User: The target is the type I-E CRISPR-associated protein Cse2/CasB from Salinibacter.

Target sequence: MSTESQTEADWDNLTDGLWQMYERLGNGDQAELRRGLPSEPFWRMLGYIGREDVHEDDLSKWQTLIQCIALSGYEGTPFGVALWRMGASEERPEQPGYSKQRLKRLLEADDDQLPTLLRHTAKQMRSADQSANWNAARKLLFYDGDSAEKARLRIAQQYYTYTTHSNQDDSTDE

Starting nanobody, numbered sequentially: EVQLVESGGGVVQPGGSLRLSCVASRINVRFFPIAWYRQTPGNQRDWLATINILGKTDYADSVKGRFTVSRDNAKNTVYLQMNSLRPEDTALYYCRDEFLGYWGQGTLVTVSS

The two are predicted to dock like this:
Amino acid sequence: MSTESQTEADWDNLTDGLWQMYERLGNGDQAELRRGLPSEPFWRMLGYIGREDVHEDDLSKWQTLIQCIALSGYEGTPFGVALWRMGASEERPEQPGYSKQRLKRLLEADDDQLPTLLRHTAKQMRSADQSANWNAARKLLFYDGDSAEKARLRIAQQYYTYTTHSNQDDSTDE
Amino acid sequence: EVQLVESGGGVVQPGGSLRLSCVASRINVRFFPIAWYRQTPGNQRDWLATINILGKTDYADSVKGRFTVSRDNAKNTVYLQMNSLRPEDTALYYCRDEFLGYWGQGTLVTVSS
Repeated sequence: MSTESQTEADWDNLTDGLWQMYERLGNGDQAELRRGLPSEPFWRMLGYIGREDVHEDDLSKWQTLIQCIALSGYEGTPFGVALWRMGASEERPEQPGYSKQRLKRLLEADDDQLPTLLRHTAKQMRSADQSANWNAARKLLFYDGDSAEKARLRIAQQYYTYTTHSNQDDSTDE
Repeated sequence: EVQLVESGGGVVQPGGSLRLSCVASRINVRFFPIAWYRQTPGNQRDWLATINILGKTDYADSVKGRFTVSRDNAKNTVYLQMNSLRPEDTALYYCRDEFLGYWGQGTLVTVSS
């Protein structure tokens, strides 16, 4: 029961932790991270994850993830729900803010396409003042096989079932 | 502002045990690397142990096997369990937020017969 089962839960909270660290940085450091720069604050954040868990082959994935969090912010809203409701207005409540075509492209992206599509998504979210739980995107970036497929299916489920229920409230507090 | 408050220090005989607590406010210990240090008079603070944001722990050679760092997220508290204490463990013990650099005020541990 020591670090192995606790480690899975800790990884699921990592994107929240990266945001907590980001919020404590000064304005200049935050601006560098929003630009995706591998500057001092980027390396400092990675240093506290641990050398054995930050592989050099994954540095571009870490750059993407941290940039996305810096751009859009973090909150407990599930990623697929955030995609649906970003920028939604009372004028068109049945239309998603993030289009179904964009979602399909994101979920079908390969390793070469995914970082660019996530950065574009984060910029769109920033323009819409929408934050999200970025753990799902972390799984898209870092996992493959069945684990990545589970992440894709969960994002799709969140996105598509939000409209089906006509939810009164997204219950963002838990 | 971030505050860290240590407690649990006291006088103990050699071979004894103590558990120190570091209660944090204005940060969530879940998301920040928290470390323990100790200091004897006239010396620099020595790093002892760290628990990082993934819950992984690291220890100085001098305490490995005798000291254990852990955390309780519900109480926003990091612990240092100290076993097999020796007189040379006598020191003022501090916790520190390694990312932001905030220190606690310290708690005194005295190991003497």

Reply: All structures and outcomes here are predictions from a structural model, unverified by experiment.

User: Say we engineer Asn52Lys into the binder's CDR2. Gain, loss, or no real change in binding?

Reply: A predicted gain. Asn52 hydrogen-bonds to the backbone of target Ile49. Lysine gives that up to lie against target Tyr48 and Gly50, and binder Ile53 picks up Ile49. The longer side chain probably helps by covering more surface. This variant becomes the parent.

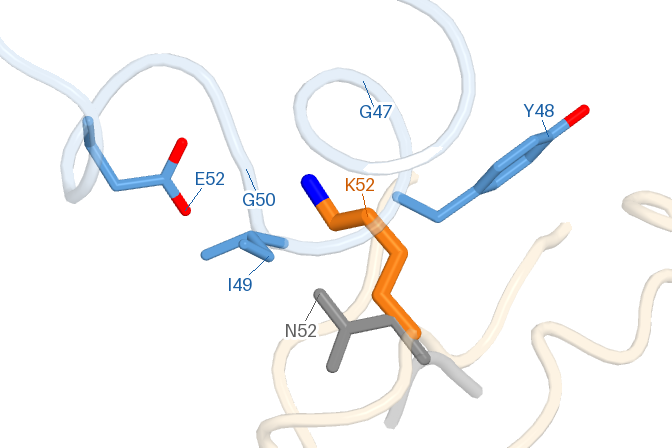
Asn52Lys near target Tyr48, Ile49 and Gly50, with the old side chain gray, the new one orange and target residues blue. Only one of the repeated predictions is pictured each time, with dashes for its possible hydrogen bonds; only those that persist from model to model count as bonds in the text.

User: Is binding impaired by Pro33Ala+Phe99Leu?

Reply: Yes, severely, the model predicts. In the parent, CDR1's Pro33 rests on target Tyr48, while CDR3's Phe99 sits among target Met21, Leu25, Arg44, Met45 and Tyr48. The variant has no reliable placement. Smaller side chains may underfill this largely hydrophobic patch, but either mutation could be responsible.

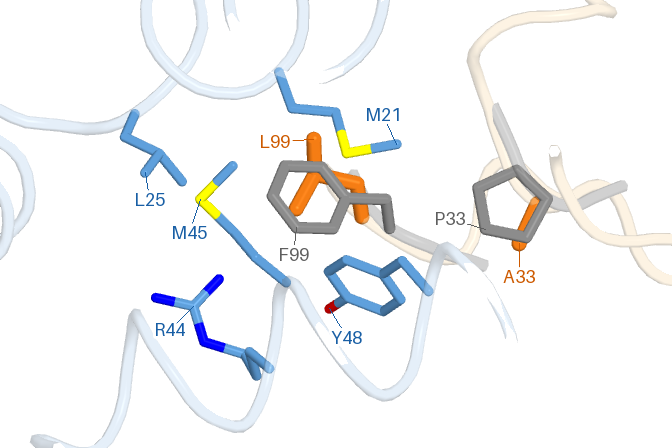
Pro33Ala+Phe99Leu with target Met21, Leu25, Arg44, Met45 and Tyr48.

User: Does the Arg30His+Glu98Phe variant enhance binding?

Reply: No, it greatly reduces predicted binding. The parent's Arg30, in CDR1, touches target Asn13, and Glu98, in CDR3, lies against target Tyr48 with a backbone hydrogen bond. Both charged side chains become rings, and the model cannot settle on a complex, so the cause stays unclear.

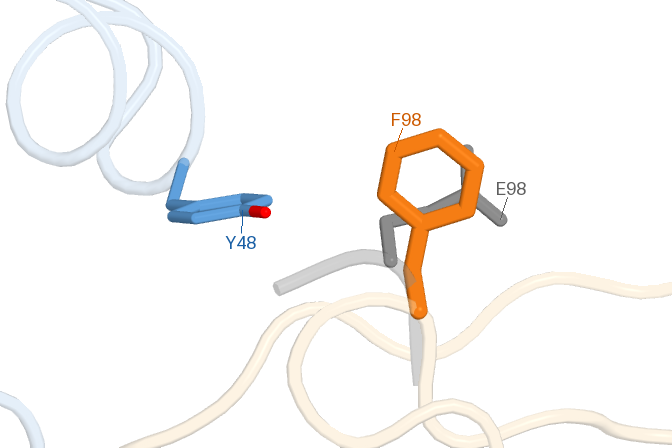
Glu98Phe beside target Tyr48.

User: Say we make Phe32Tyr in CDR1. Gain, loss, or no real change?

Reply: A large predicted loss. Phe32 nestles against target Gln20, Met21 and Arg24, and with tyrosine no convincing binding mode emerges. Only a hydroxyl is added, which suggests the site lacks room for it or a partner to hydrogen-bond with.

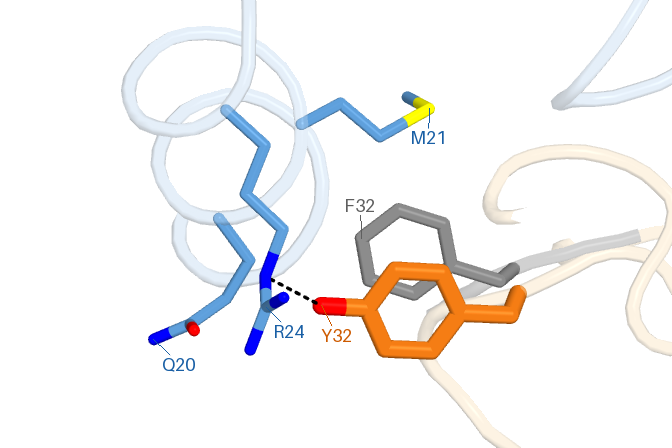
Phe32Tyr with target Gln20, Met21 and Arg24.

User: Is binding impaired by Glu98Asp?

Reply: No, it is predicted to be preserved. Aspartate keeps glutamate's charge, its contact with target Tyr48 and the backbone hydrogen bond, so the extra length seems dispensable. With no clear gain, the parent keeps Glu98.

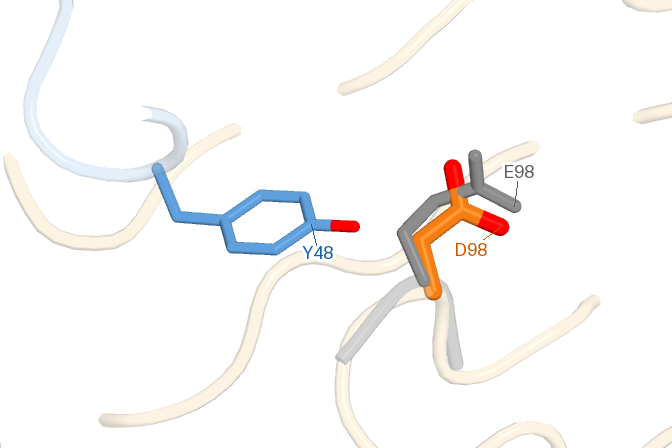
Glu98Asp beside target Tyr48.

User: Does Arg30Phe+Pro33Ser enhance binding?

Reply: No, computed binding falls sharply. The parent's Arg30 meets target Asn13 and its Pro33 meets target Tyr48, but the variant's position is too uncertain to assign contacts. Losing arginine's charge or proline's rigidity could each unsettle CDR1, and this trial cannot separate them.

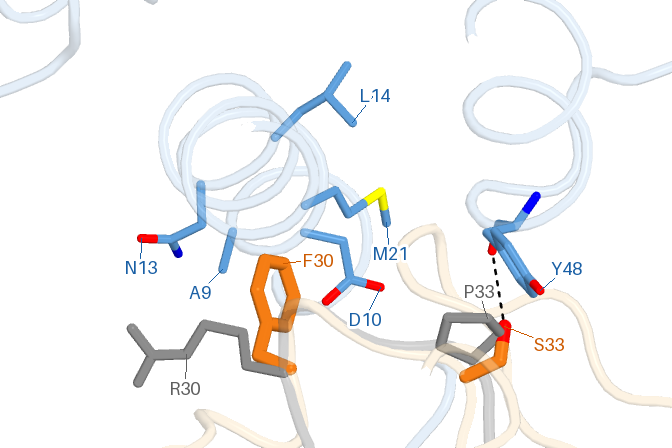
Arg30Phe+Pro33Ser with target Asn13, Tyr48 and nearby residues.

User: Say we introduce Pro33Leu+Leu100Phe. Which way does binding go?

Reply: Far down, in the prediction. Pro33 against target Tyr48 and CDR3's Leu100 against target Arg24 both give way to bulkier residues, and no trustworthy complex results. Crowding is plausible, though every failed pair that replaces Pro33 might simply suffer from losing proline.

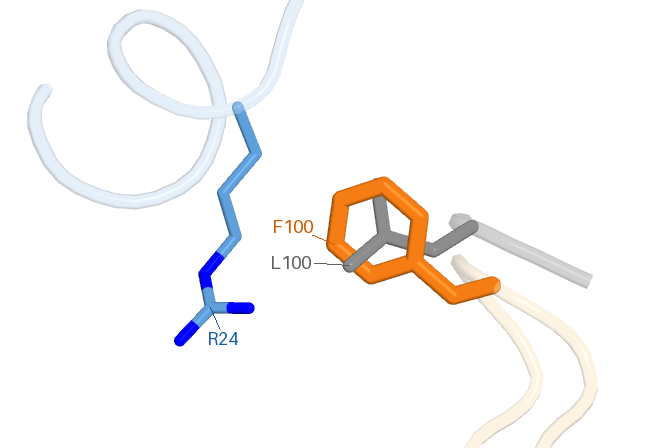
Leu100Phe beside target Arg24.

User: Is binding impaired by Leu54Lys in CDR2?

Reply: Yes, predicted binding is badly impaired. Leu54 touches target Asp10, Trp11, Ile49 and Asp53. Lysine keeps Trp11 and forms a salt bridge with Asp53, but loses Asp10 and Ile49. Meanwhile binder Lys56 loses its own bridge to Asp53, and binder Ile53 leaves target Met21 and Ile49. The new charge apparently takes its neighbor's partner while sacrificing hydrophobic packing.

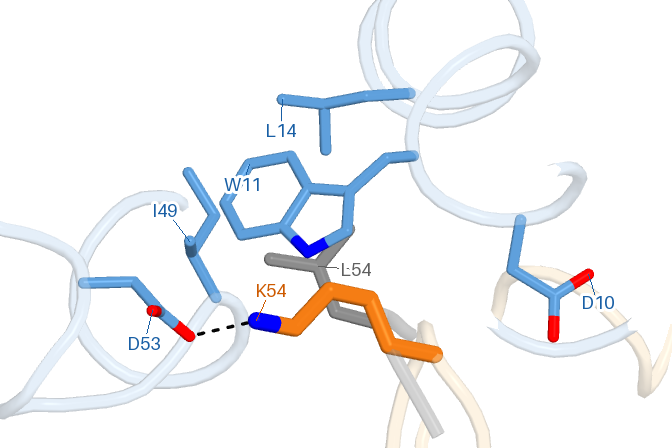
Leu54Lys with target Asp10, Trp11, Ile49 and Asp53.

User: Does the Ile53Phe variant enhance binding?

Reply: Yes, it enhances predicted binding. Ile53, in CDR2, contacts target Leu14, Met21 and Ile49. Phenylalanine trades Met21 for Asp10 and Trp11, keeping the others and a main-chain hydrogen bond with target Tyr48. Binder Leu54 lets go of target Asp53, and framework Arg71 loses its salt bridge to target Asp10, but the ring's fit among hydrophobic residues seems to outweigh that. Phe53 joins Lys52 in the parent.

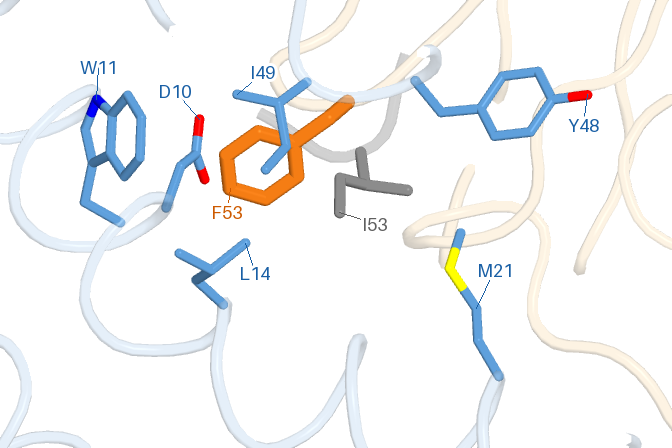
Ile53Phe with target Asp10, Trp11, Leu14, Met21, Tyr48 and Ile49.

User: Say we put in Pro33Phe. Gain, loss, or no real change?

Reply: A heavy predicted loss. Proline lies against target Tyr48, whereas the phenylalanine variant cannot be placed with confidence. As a lone mutation, it shows that this position matters in itself, perhaps because proline's compact ring both fits the tyrosine and holds CDR1 in shape.

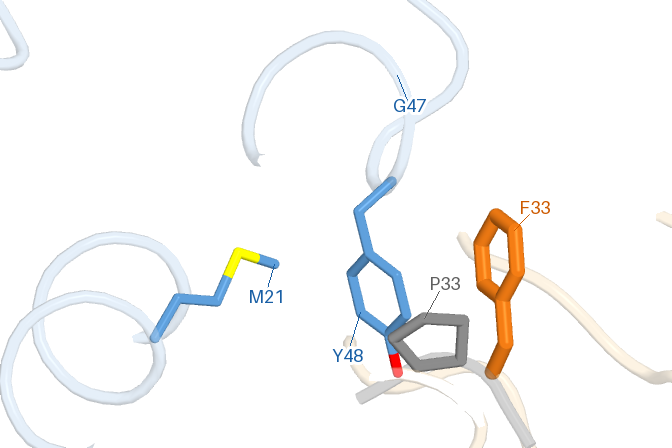
Pro33Phe with target Met21, Gly47 and Tyr48.

User: Is binding impaired by Asn28Asp+Glu98Asp?

Reply: Not at all; it is predicted to be enhanced. CDR1 position 28 only grazes target Gln20, before and after, and position 98 goes from resting on target Tyr48 to brushing target Arg44. The gains lie elsewhere: binder Arg30 makes a backbone hydrogen bond to Tyr48, Lys52 forms a salt bridge with target Glu52, and Lys56 bonds to the backbone of target Ile49. Binder Phe31 loses target Asp16.

The effect looks indirect, possibly a resettling of the loops. Glu98Asp alone was neutral on an earlier parent, but Asn28Asp is untested alone, so neither can take the credit. Both enter the parent.

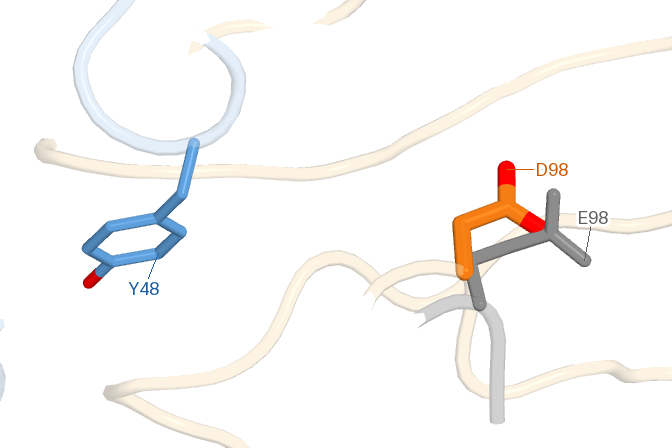
Glu98Asp shown with target Tyr48.

User: Does Asp98Lys+Leu100Ile enhance binding?

Reply: No, it reduces modelled binding. Ile100 meets target Arg24 as leucine does, while Lys98 loses aspartate's light touch on target Arg44. Binder Arg30 and Lys52 both disengage from target Tyr48, and Lys52 also from target Glu52. Reversing the charge near an arginine is the likelier cause, though it is not isolated. The parent stands.

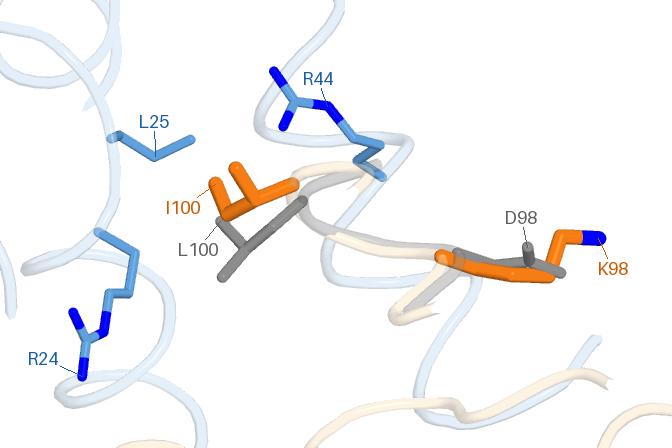
Asp98Lys+Leu100Ile with target Arg24, Leu25 and Arg44.

User: Say we engineer Leu54Asn+Lys56Thr into CDR2. What happens to binding?

Reply: A predicted loss. Asn54 retains leucine's contacts with target Asp10 and Trp11. Thr56 only skims target Glu52, giving up lysine's salt bridges to Glu52 and Asp53 and its bond to the Ile49 backbone. Binder Lys52 also loses Glu52, and Phe53 loses Ile49, although Phe31 regains target Asp16. Weaker charge pairing could explain it, but a polar residue at 54 may contribute.

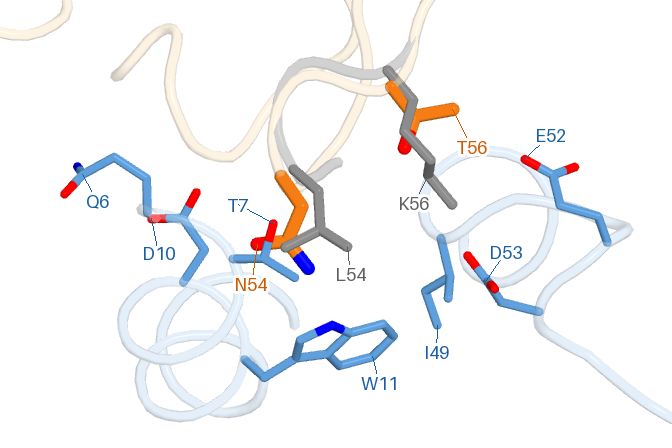
Leu54Asn+Lys56Thr with target Asp10, Trp11, Ile49, Glu52 and Asp53.

User: Is binding impaired by Pro33Val?

Reply: Yes, greatly, according to the model. Proline's contact with target Tyr48 gives way to a complex with no dependable arrangement. Valine is hydrophobic and similar in size, so bulk alone is an unlikely explanation. Proline's particular shape or backbone constraint better fits all the replacements tried.

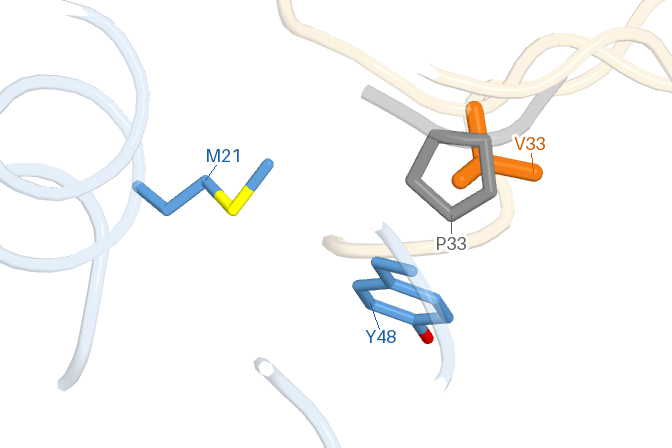
Pro33Val with target Met21 and Tyr48.

User: Does the Lys56Arg variant enhance binding?

Reply: No, predicted binding is essentially unaltered. Arginine keeps the salt bridge to target Asp53 and still touches target Glu52, but loses the bridge to Glu52 and the bond to target Ile49. Binder Asp58 also comes near the like-charged Glu52. A long positive side chain seems sufficient here, and the parent keeps lysine.

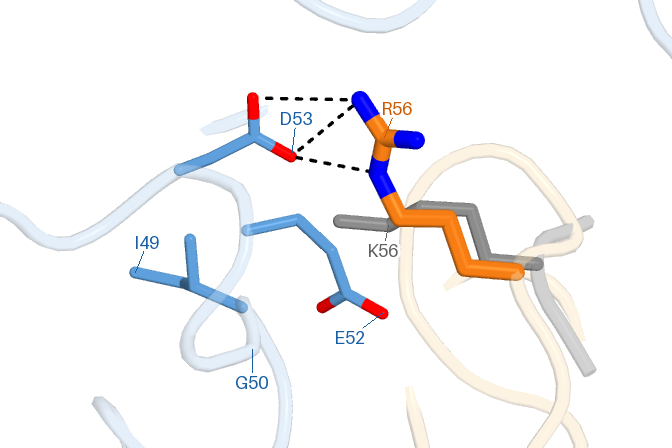
Lys56Arg with target Ile49, Gly50, Glu52 and Asp53.

User: Say we make Phe31Tyr in CDR1. Gain, loss, or no real change?

Reply: No real change is predicted. Both rings lie along target Ala9, Asn13, Gly17 and Gln20. Unlike position 32, this site appears to have room for a hydroxyl, though it brings no benefit. Phe31 stays.

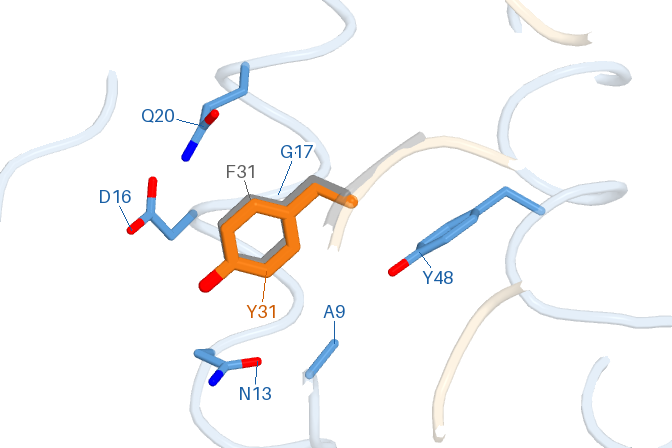
Phe31Tyr with target Ala9, Asn13, Gly17 and Gln20.

User: Is binding impaired by Arg30Leu?

Reply: Yes, a large drop is predicted. Leucine keeps the backbone hydrogen bond to target Tyr48 and adds contacts with target Glu8 and Ala9, while binder Phe31 regains target Asp16. However, binder Lys52 loses its bridge to target Glu52, and Phe53 loses target Trp11 and Ile49. Arginine may help position CDR2 or complement the acidic surface nearby; its direct contacts do not explain the drop.

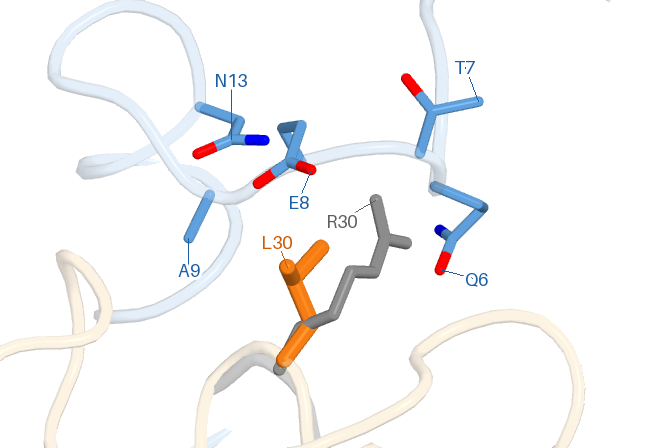
Arg30Leu with target Thr7, Glu8, Ala9 and Asn13.

User: Does Asp98Gly enhance binding?

Reply: No, it reduces predicted binding greatly. Aspartate only brushes target Arg44, and glycine makes no lasting contact. Yet target Tyr48 loses its hydrogen bonds with binder Arg30 and Phe53, and its contact with Lys52. Since glutamate and aspartate both serve here, an acidic side chain may organize the loops around Tyr48, and glycine's flexibility could add to the damage.

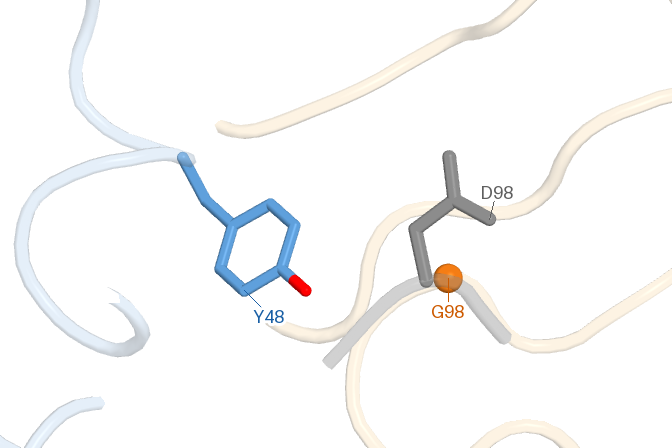
Asp98Gly shown with target Tyr48.

User: Which design is best overall?

Reply: The parent carrying Asn28Asp+Asn52Lys+Ile53Phe+Glu98Asp. It is predicted to bind far better than the starting nanobody, with a confidently modelled interface.

Its sequence: EVQLVESGGGVVQPGGSLRLSCVASRIDVRFFPIAWYRQTPGNQRDWLATIKFLGKTDYADSVKGRFTVSRDNAKNTVYLQMNSLRPEDTALYYCRDDFLGYWGQGTLVTVSS

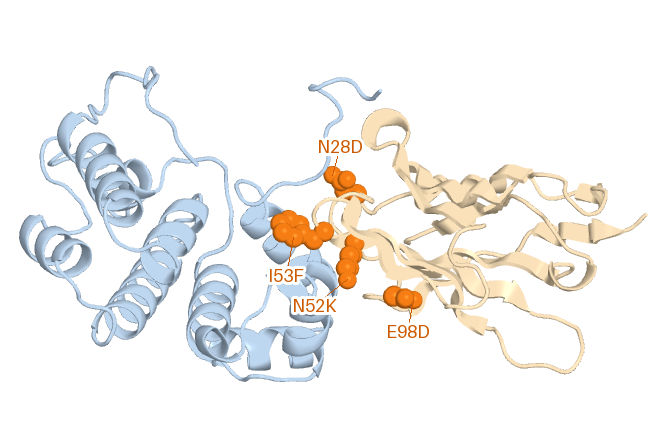
The final complex, with the target pale blue, the binder pale orange and side chains that differ from the start as orange spheres.

User: What does this target want from a binder?

Reply: The predictions favor hydrophobic packing with positive charge alongside. On the binder, Phe53 covers target Trp11, Leu14, Tyr48 and Ile49, with Leu54 beside it on Trp11. Phe32 meets target Gln20, Met21 and Arg24, and Pro33 rests on Tyr48. Phe99 lies among target Met21, Leu25, Arg44 and Met45, though it was never varied alone. Binder position 31 accepts phenylalanine or tyrosine.

Facing target Glu52 and Asp53, the model prefers lysine at binder position 52 and lysine or arginine at 56. It also favors keeping Arg30 and an acidic residue at 98, which seem to support the interface indirectly.

The changes to avoid, on these predictions, are replacing Pro33, adding a hydroxyl at 32, putting lysine at 54, swapping Arg30 for leucine and removing the acidic side chain at 98. A new contact or salt bridge is not expected to help if it costs neighboring residues theirs.